Mutating a minibinder against glutathione S-transferase

The target is a mammalian glutathione S-transferase, an enzyme that attaches glutathione to reactive compounds.

Target sequence: MSSSSESTMVLGYWDIRGLAHAIRMLLEFTDSAYEEKRYTCGEAPDYDRSQWLDVKFKLGLDFPNLPYLLDGKNKITQSNAILRYIARKHNMCGETEEEKIRVDIIENQVMDFRMQLVQINYSPDHEKLKPQYVEQLPGKLKQFSLFLGKFSWFAGEKLTFVDFLAYDVLDQNRMFEPKCLDEFSNLKAFMCRFEALEKIAAYMQSDRFFRMPINNKMAKWGNKRIC

The binder is an 83-residue helical miniprotein.

Starting sequence: MSEEEFLKQFLEQFIRAPQPRHLKNFIPDRYEDFKREVRQEFIDFAKEHGIFQAFGGDQRAAERFFNRYGEPLLRARLRRYLQ

The site on the target includes an aromatic strand (Tyr13, Trp14), a polar stretch from Pro45 to Lys56, a loop carrying Asn65 and Leu66, a helix from Met111 to Tyr122 with the loop after it, and Asn216 and Met218 near the C-terminus. All structures and outcomes here are predictions from a structural model, and none has been checked by experiment. Each variant is built on the running best, initially the starting design, and compared with it. Mutations are always in the binder.

1. Problem: Make a call on Gln13→Arg/Phe45→Val: keep, cut or indifferent? Solution: Cut; predicted binding worsens greatly. In the starting design, Gln13 in helix 1 hydrogen-bonds to the backbone of target Tyr122 and rests on target Pro124, while Phe45 in helix 3 lies against target Arg49 and Met218. The variant has no reliable placement on the target. Either the added charge or the lost aromatic surface could be responsible.

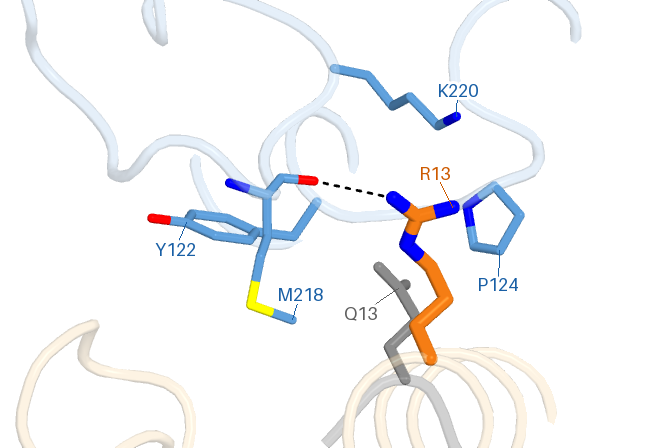
Gln13→Arg near target Tyr122, Pro124, Met218 and Lys220, with the old side chain gray, the new one orange and target residues blue. These views use one predicted model apiece and draw its polar contacts as dashes; the text goes by what most predictions agree on, which may be fewer bonds.

2. Problem: After Glu3→His, does the binder attach better than before? Solution: No, it is predicted to attach about as before. Glu3 in helix 1 only grazes target Gln119, whereas histidine hydrogen-bonds to it. Binder Gln13 also shifts from target Pro124 toward Met218. The new bond may do little more than replace one with water, and the mutation is set aside.

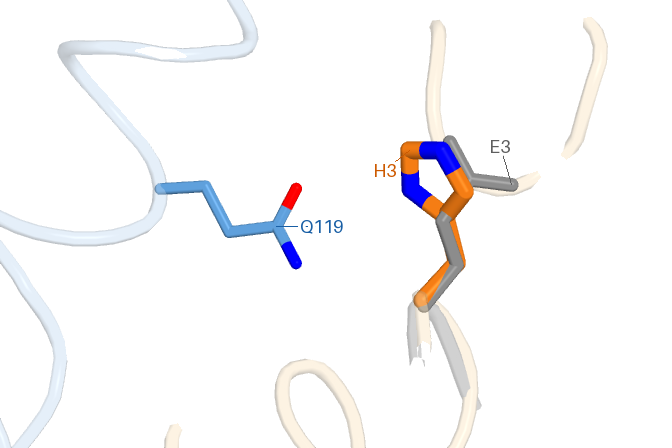
Glu3→His beside target Gln119.

3. Problem: Determine whether Glu48→Gln retains, exceeds or falls short of the binding of the running best. Solution: It exceeds it in the model and becomes the running best. Both side chains, in helix 3, pack against target Trp14, Asn65 and Leu66 and hydrogen-bond to Trp14, while the backbone bonds to target Tyr13. Glutamine trades a hydrogen bond with target Trp52 for one with Asn65, and elsewhere binder Phe10 settles on target Tyr122. A neutral amide is probably easier to bury here than a carboxylate of the same shape.

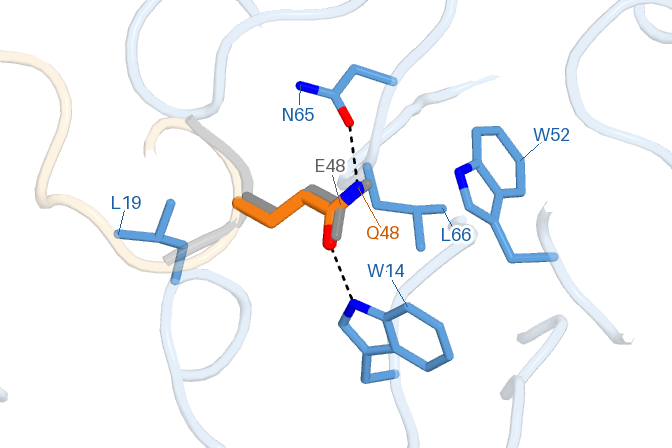
Glu48→Gln among target Trp14, Leu19, Trp52, Asn65 and Leu66.

4. Problem: Would Phe10→Arg be a gain or a loss for binding? Solution: A large predicted loss, so it is dropped. Phe10 in helix 1 lies against target Tyr122; with arginine, the model finds no dependable arrangement of the complex. A flexible, charged side chain likely suits a nonpolar setting poorly, and it may also unsettle the binder's own packing.

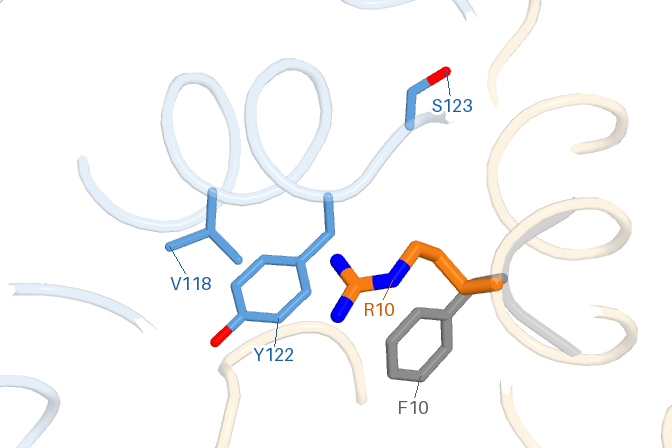
Phe10→Arg, laid onto the earlier design's pose, near target Val118, Tyr122 and Ser123.

5. Problem: The budget covers only variants that improve binding. Does Phe10→Tyr qualify? Solution: It does not; predicted binding goes down. Tyrosine keeps the ring but hardly reaches target Tyr122, and neighboring binder Gln9 loses its hydrogen bond to target Ser123. Taken with the arginine result, this suggests that position 10 has little tolerance for extra length or polarity.

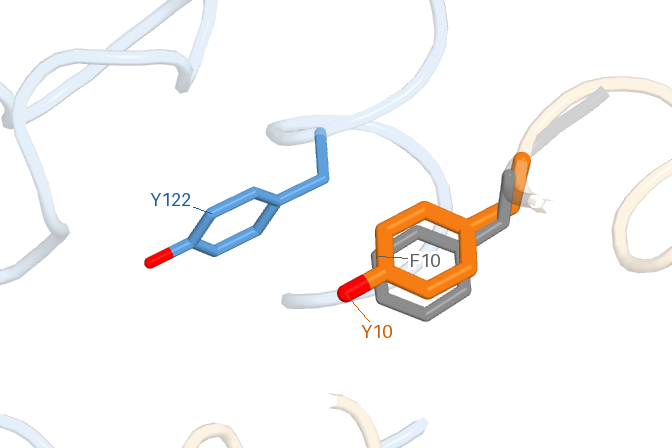
Phe10→Tyr beside target Tyr122.

6. Problem: Does Pro20→Tyr leave the target bound more firmly than the running best does? Solution: No, about as firmly in the model, so proline stays. Pro20 in helix 2 only brushes target Asp46, and tyrosine finds no lasting partner, so its ring seems to add nothing. Binder Phe10 also slips off target Tyr122 at no evident cost, suggesting that this contact alone does not explain the sensitivity of position 10.

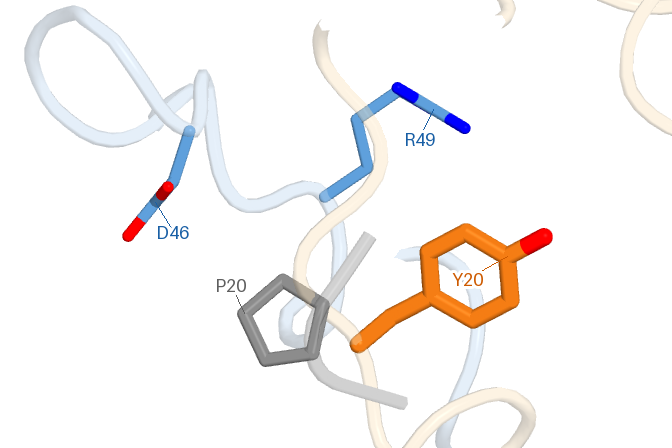
Pro20→Tyr near target Asp46 and Arg49.

7. Problem: Make a call on Pro18→Lys/Glu41→Leu: keep, cut or indifferent? Solution: Cut; predicted binding is far worse. In the running best, Pro18 sits in a loop at the fringe of target Pro45 and Asp46, and Glu41 in helix 3 rests on target Leu53. The variant cannot be placed with confidence. Losing proline may loosen the loop, and leucine removes an acid near target Arg49 and Lys56, but these effects cannot be separated.

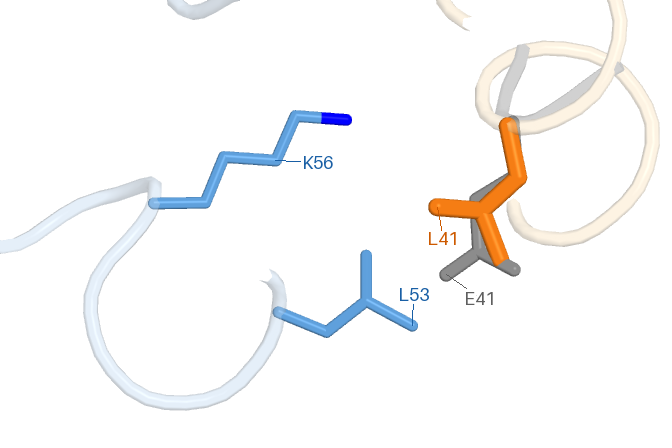
Glu41→Leu, laid onto the earlier design's pose, near target Leu53 and Lys56.

8. Problem: After Gly50→Met, does the binder attach better than before? Solution: No, predicted attachment is about the same, and glycine stays. Gly50, in the loop between helices 3 and 4, scarcely meets target Leu19 and Met115. Methionine packs against both, and against target Met111 and Arg114 too. The extra contacts leave the flat result unexplained, though giving up glycine in a turn could offset them.

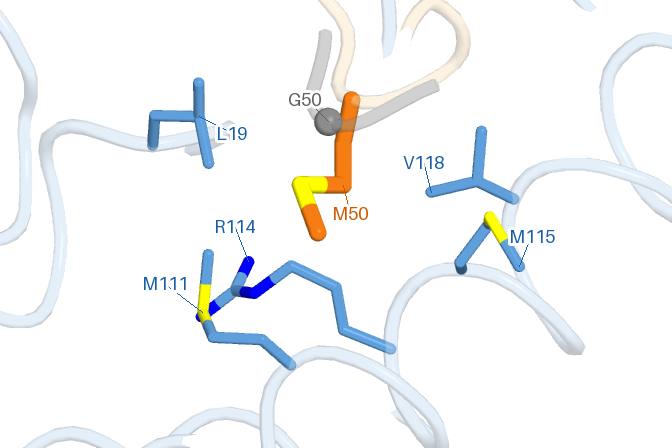
Gly50→Met among target Leu19, Met111, Arg114, Met115 and Val118.

9. Problem: Determine whether Phe6→Ala/Gln9→Glu retains, exceeds or falls short of the binding of the running best. Solution: It falls short in the model and is discarded. In helix 1, Phe6 lies against target Gln119, which alanine hardly reaches. Gln9 hydrogen-bonds to target Ser123 and Asp125; glutamate keeps the Ser123 bond but puts a negative charge beside Asp125. Binder His49 also loses its hold on target Tyr122 and Asn216. Lost packing and charge repulsion are both plausible causes.

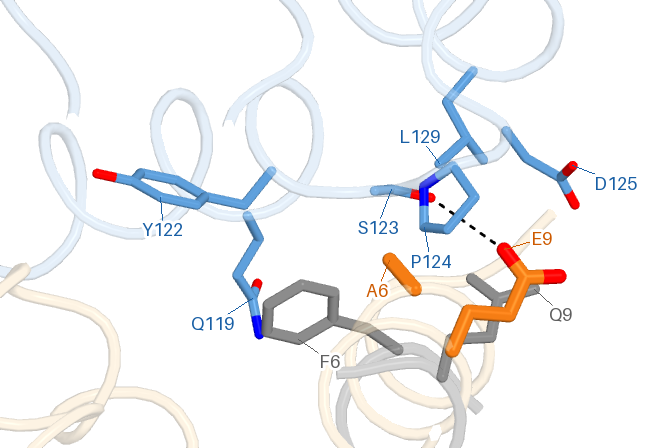
Phe6→Ala/Gln9→Glu near target Gln119, Tyr122, Ser123, Pro124, Asp125 and Leu129.

10. Problem: Would Glu3→His/Glu41→Asp be a gain or a loss for binding? Solution: A predicted gain, and both mutations join the running best. His3 again hydrogen-bonds to target Gln119. Where Glu41 rests on target Leu53, the shorter aspartate forms a salt bridge with target Arg49. Binder Phe45 also picks up target Asn216, and binder Gln53 bonds to target Asp112. Since His3 alone made little difference earlier, a better-placed acid is the likelier cause, but Asp41 is never tried by itself.

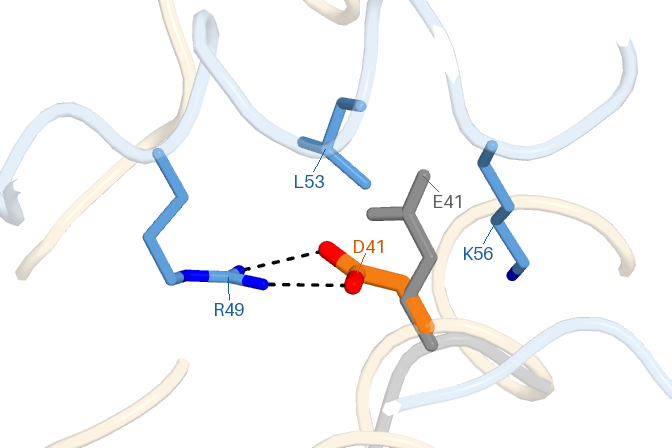
Glu41→Asp near target Arg49, Leu53 and Lys56.

11. Problem: With the budget still limited to improvements, does His49→Phe qualify? Solution: It qualifies; predicted binding goes up, making this the running best. His49 in helix 3 hydrogen-bonds to target Tyr122 and packs against it and Asn216. Phenylalanine gives up the bond, keeps that packing and extends to target Trp14 and Ile16. Binder Gln53 and Ala54 settle on target Met115, though some packing by binder Phe10, Phe14 and Phe45 is lost. Filling this largely nonpolar pocket appears to be worth more than the hydrogen bond.

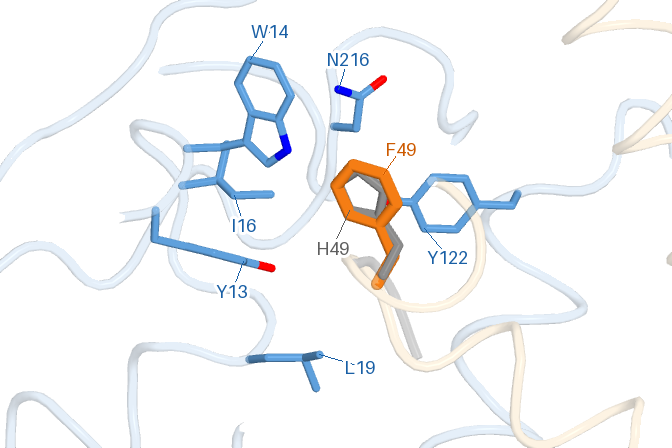
His49→Phe among target Tyr13, Trp14, Ile16, Leu19, Tyr122 and Asn216.

12. Problem: Does Phe14→Leu leave the target bound more firmly than the running best does? Solution: No, less firmly in the model, so phenylalanine stays. Phe14 in helix 1 makes only glancing contact with target Arg49 and Met218, and leucine only with Arg49. The larger changes are indirect: binder Phe6 leaves target Ser123, and binder Gln13 loses its bond to the backbone of target Tyr122. The ring may help hold helix 1 in position.

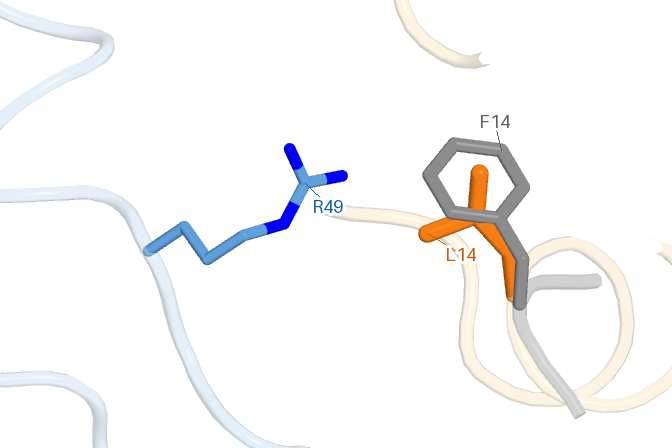
Phe14→Leu beside target Arg49.

13. Problem: Make a call on Asp44→Leu/Lys47→Arg: keep, cut or indifferent? Solution: Cut; predicted binding drops sharply. Asp44 in helix 3 forms a salt bridge with target Lys56 and meets target Asn65 through packing and a backbone hydrogen bond. Lys47 merely skims target Leu19, Asn65 and Gln78. No trustworthy complex emerges for the variant. Removing the salt bridge is the more obvious hazard, but the bulkier arginine cannot be ruled out.

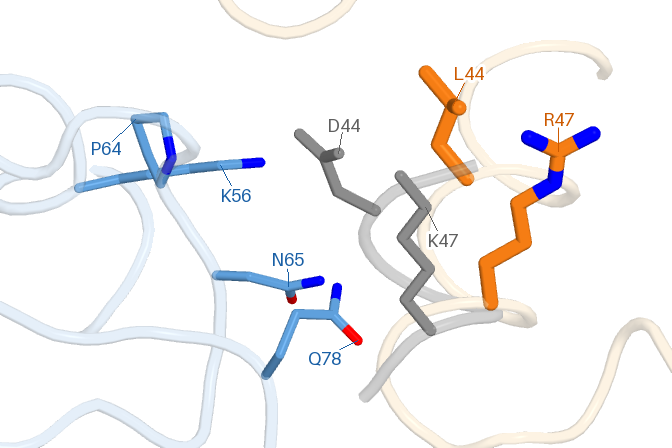
Asp44→Leu/Lys47→Arg near target Lys56, Pro64, Asn65 and Gln78.

14. Problem: After Gln13→Ile, does the binder attach better than before? Solution: No, it is expected to attach about equally well, and glutamine stays. Isoleucine cannot make glutamine's hydrogen bond to the backbone of target Tyr122, but it nestles against target Pro124 and Met218. Nonpolar packing apparently makes up for the bond.

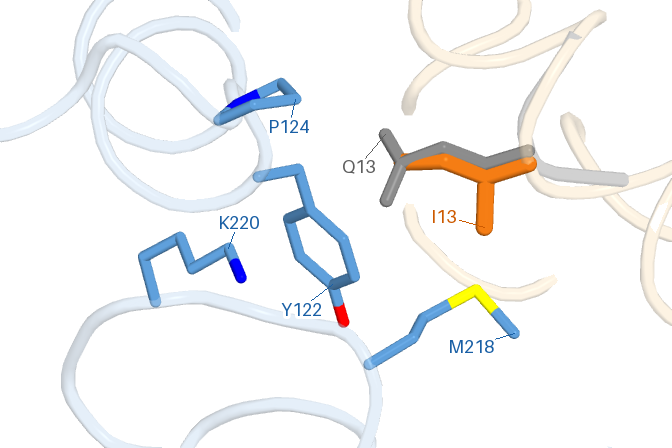
Gln13→Ile near target Tyr122, Pro124, Met218 and Lys220.

15. Problem: Determine whether Ala54→Gly retains, exceeds or falls short of the binding of the running best. Solution: It is predicted to fall short and is not kept. Ala54 in helix 4 rests on target Met115, while glycine makes no stable contact. Binder Phe6 and Gln53 lose Met115 too, although binder His3 gains it. The methyl group probably helps both by covering the methionine and by steadying the helix.

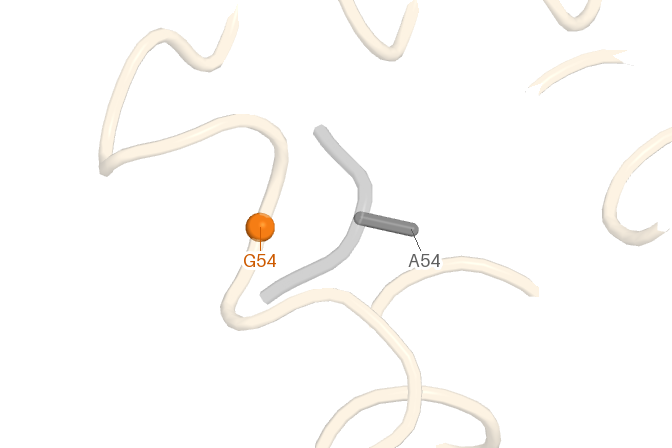
Ala54→Gly, with the old binder laid onto the new pose and no target residue close enough to draw.

16. Problem: Would Gln13→Trp/Pro20→Asn be a gain or a loss for binding? Solution: A large predicted loss, and neither mutation is kept. Gln13 bonds to the backbone of target Tyr122, while Pro20 lies at the edge of target Asp48. The variant has no convincing position on the target. Position 20 accepted tyrosine earlier, so crowding by tryptophan is a reasonable suspect, though asparagine may contribute.

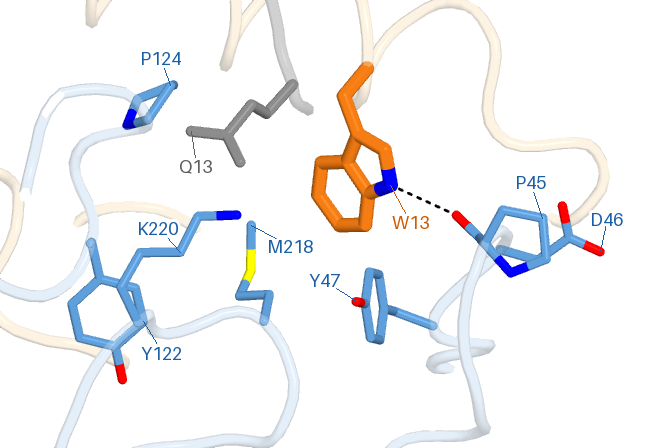
Gln13→Trp near target Pro45, Asp46, Tyr47, Tyr122, Pro124, Met218 and Lys220.

17. Problem: With the budget still limited to improvements, does Gln48→His qualify? Solution: It does not; predicted binding goes down, and glutamine stays. Histidine preserves the backbone bond to target Tyr13, the hydrogen bonds to target Trp14 and Asn65, and the packing on Trp14 and Leu66. The contacts therefore do not explain the loss; the rigid ring may simply fit less comfortably.

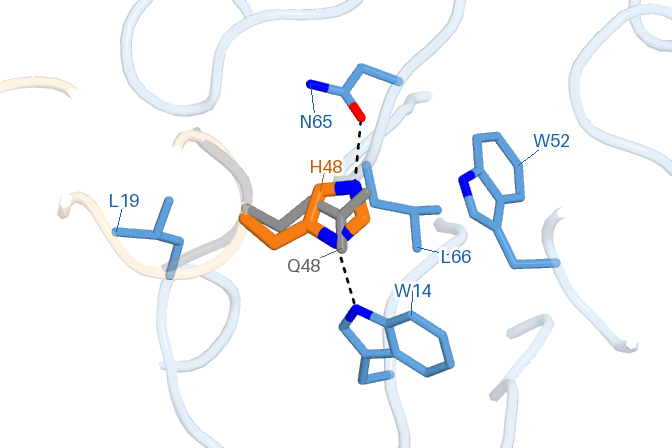
Gln48→His among target Trp14, Leu19, Trp52, Asn65 and Leu66.

The overall best is variant 11, which carries Glu3→His/Glu41→Asp/Glu48→Gln/His49→Phe. It has a confidently modelled interface and is predicted to bind far better than the starting design.

Final sequence: MSHEEFLKQFLEQFIRAPQPRHLKNFIPDRYEDFKREVRQDFIDFAKQFGIFQAFGGDQRAAERFFNRYGEPLLRARLRRYLQ

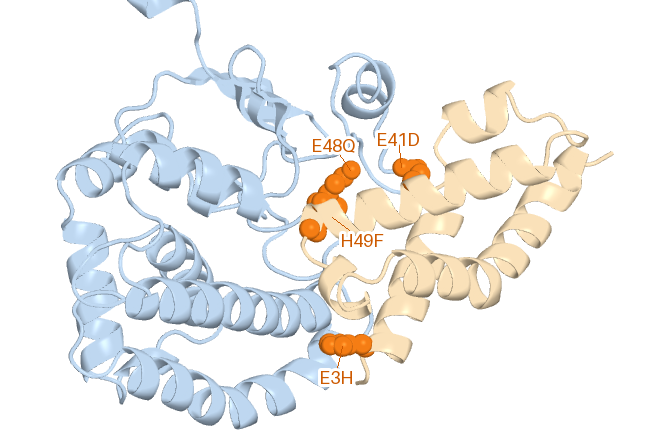
The whole final complex, with the target pale blue, the binder pale orange and side chains that differ from the start as orange spheres.

The predictions favor a binder anchored by helix 3. Position 48 does best with a neutral, flexible amide against target Trp14 and Asn65, and position 49 with a nonpolar ring among target Trp14, Ile16 and Tyr122. The best design also has short acids at 41 and 44 facing target Arg49 and Lys56, and Phe45 against target Met218, though these positions are changed only in pairs.

Around that anchor, the predictions favor phenylalanine at binder positions 10 and 14 and alanine at 54 over target Met115. Position 13 accepts a medium-sized, uncharged side chain, either glutamine or isoleucine. Phe6 and a neutral Gln9 beside target Asp125 are worth preserving, since replacing them together lowers predicted binding. The model disfavors added polarity at 10, glycine at 54 and a charge or ring at 48. Paired mutations also warn, less certainly, against very large residues at 13 and leucine in place of either acid. Added bulk at 20 or 50 brings no predicted benefit, even where it adds contacts.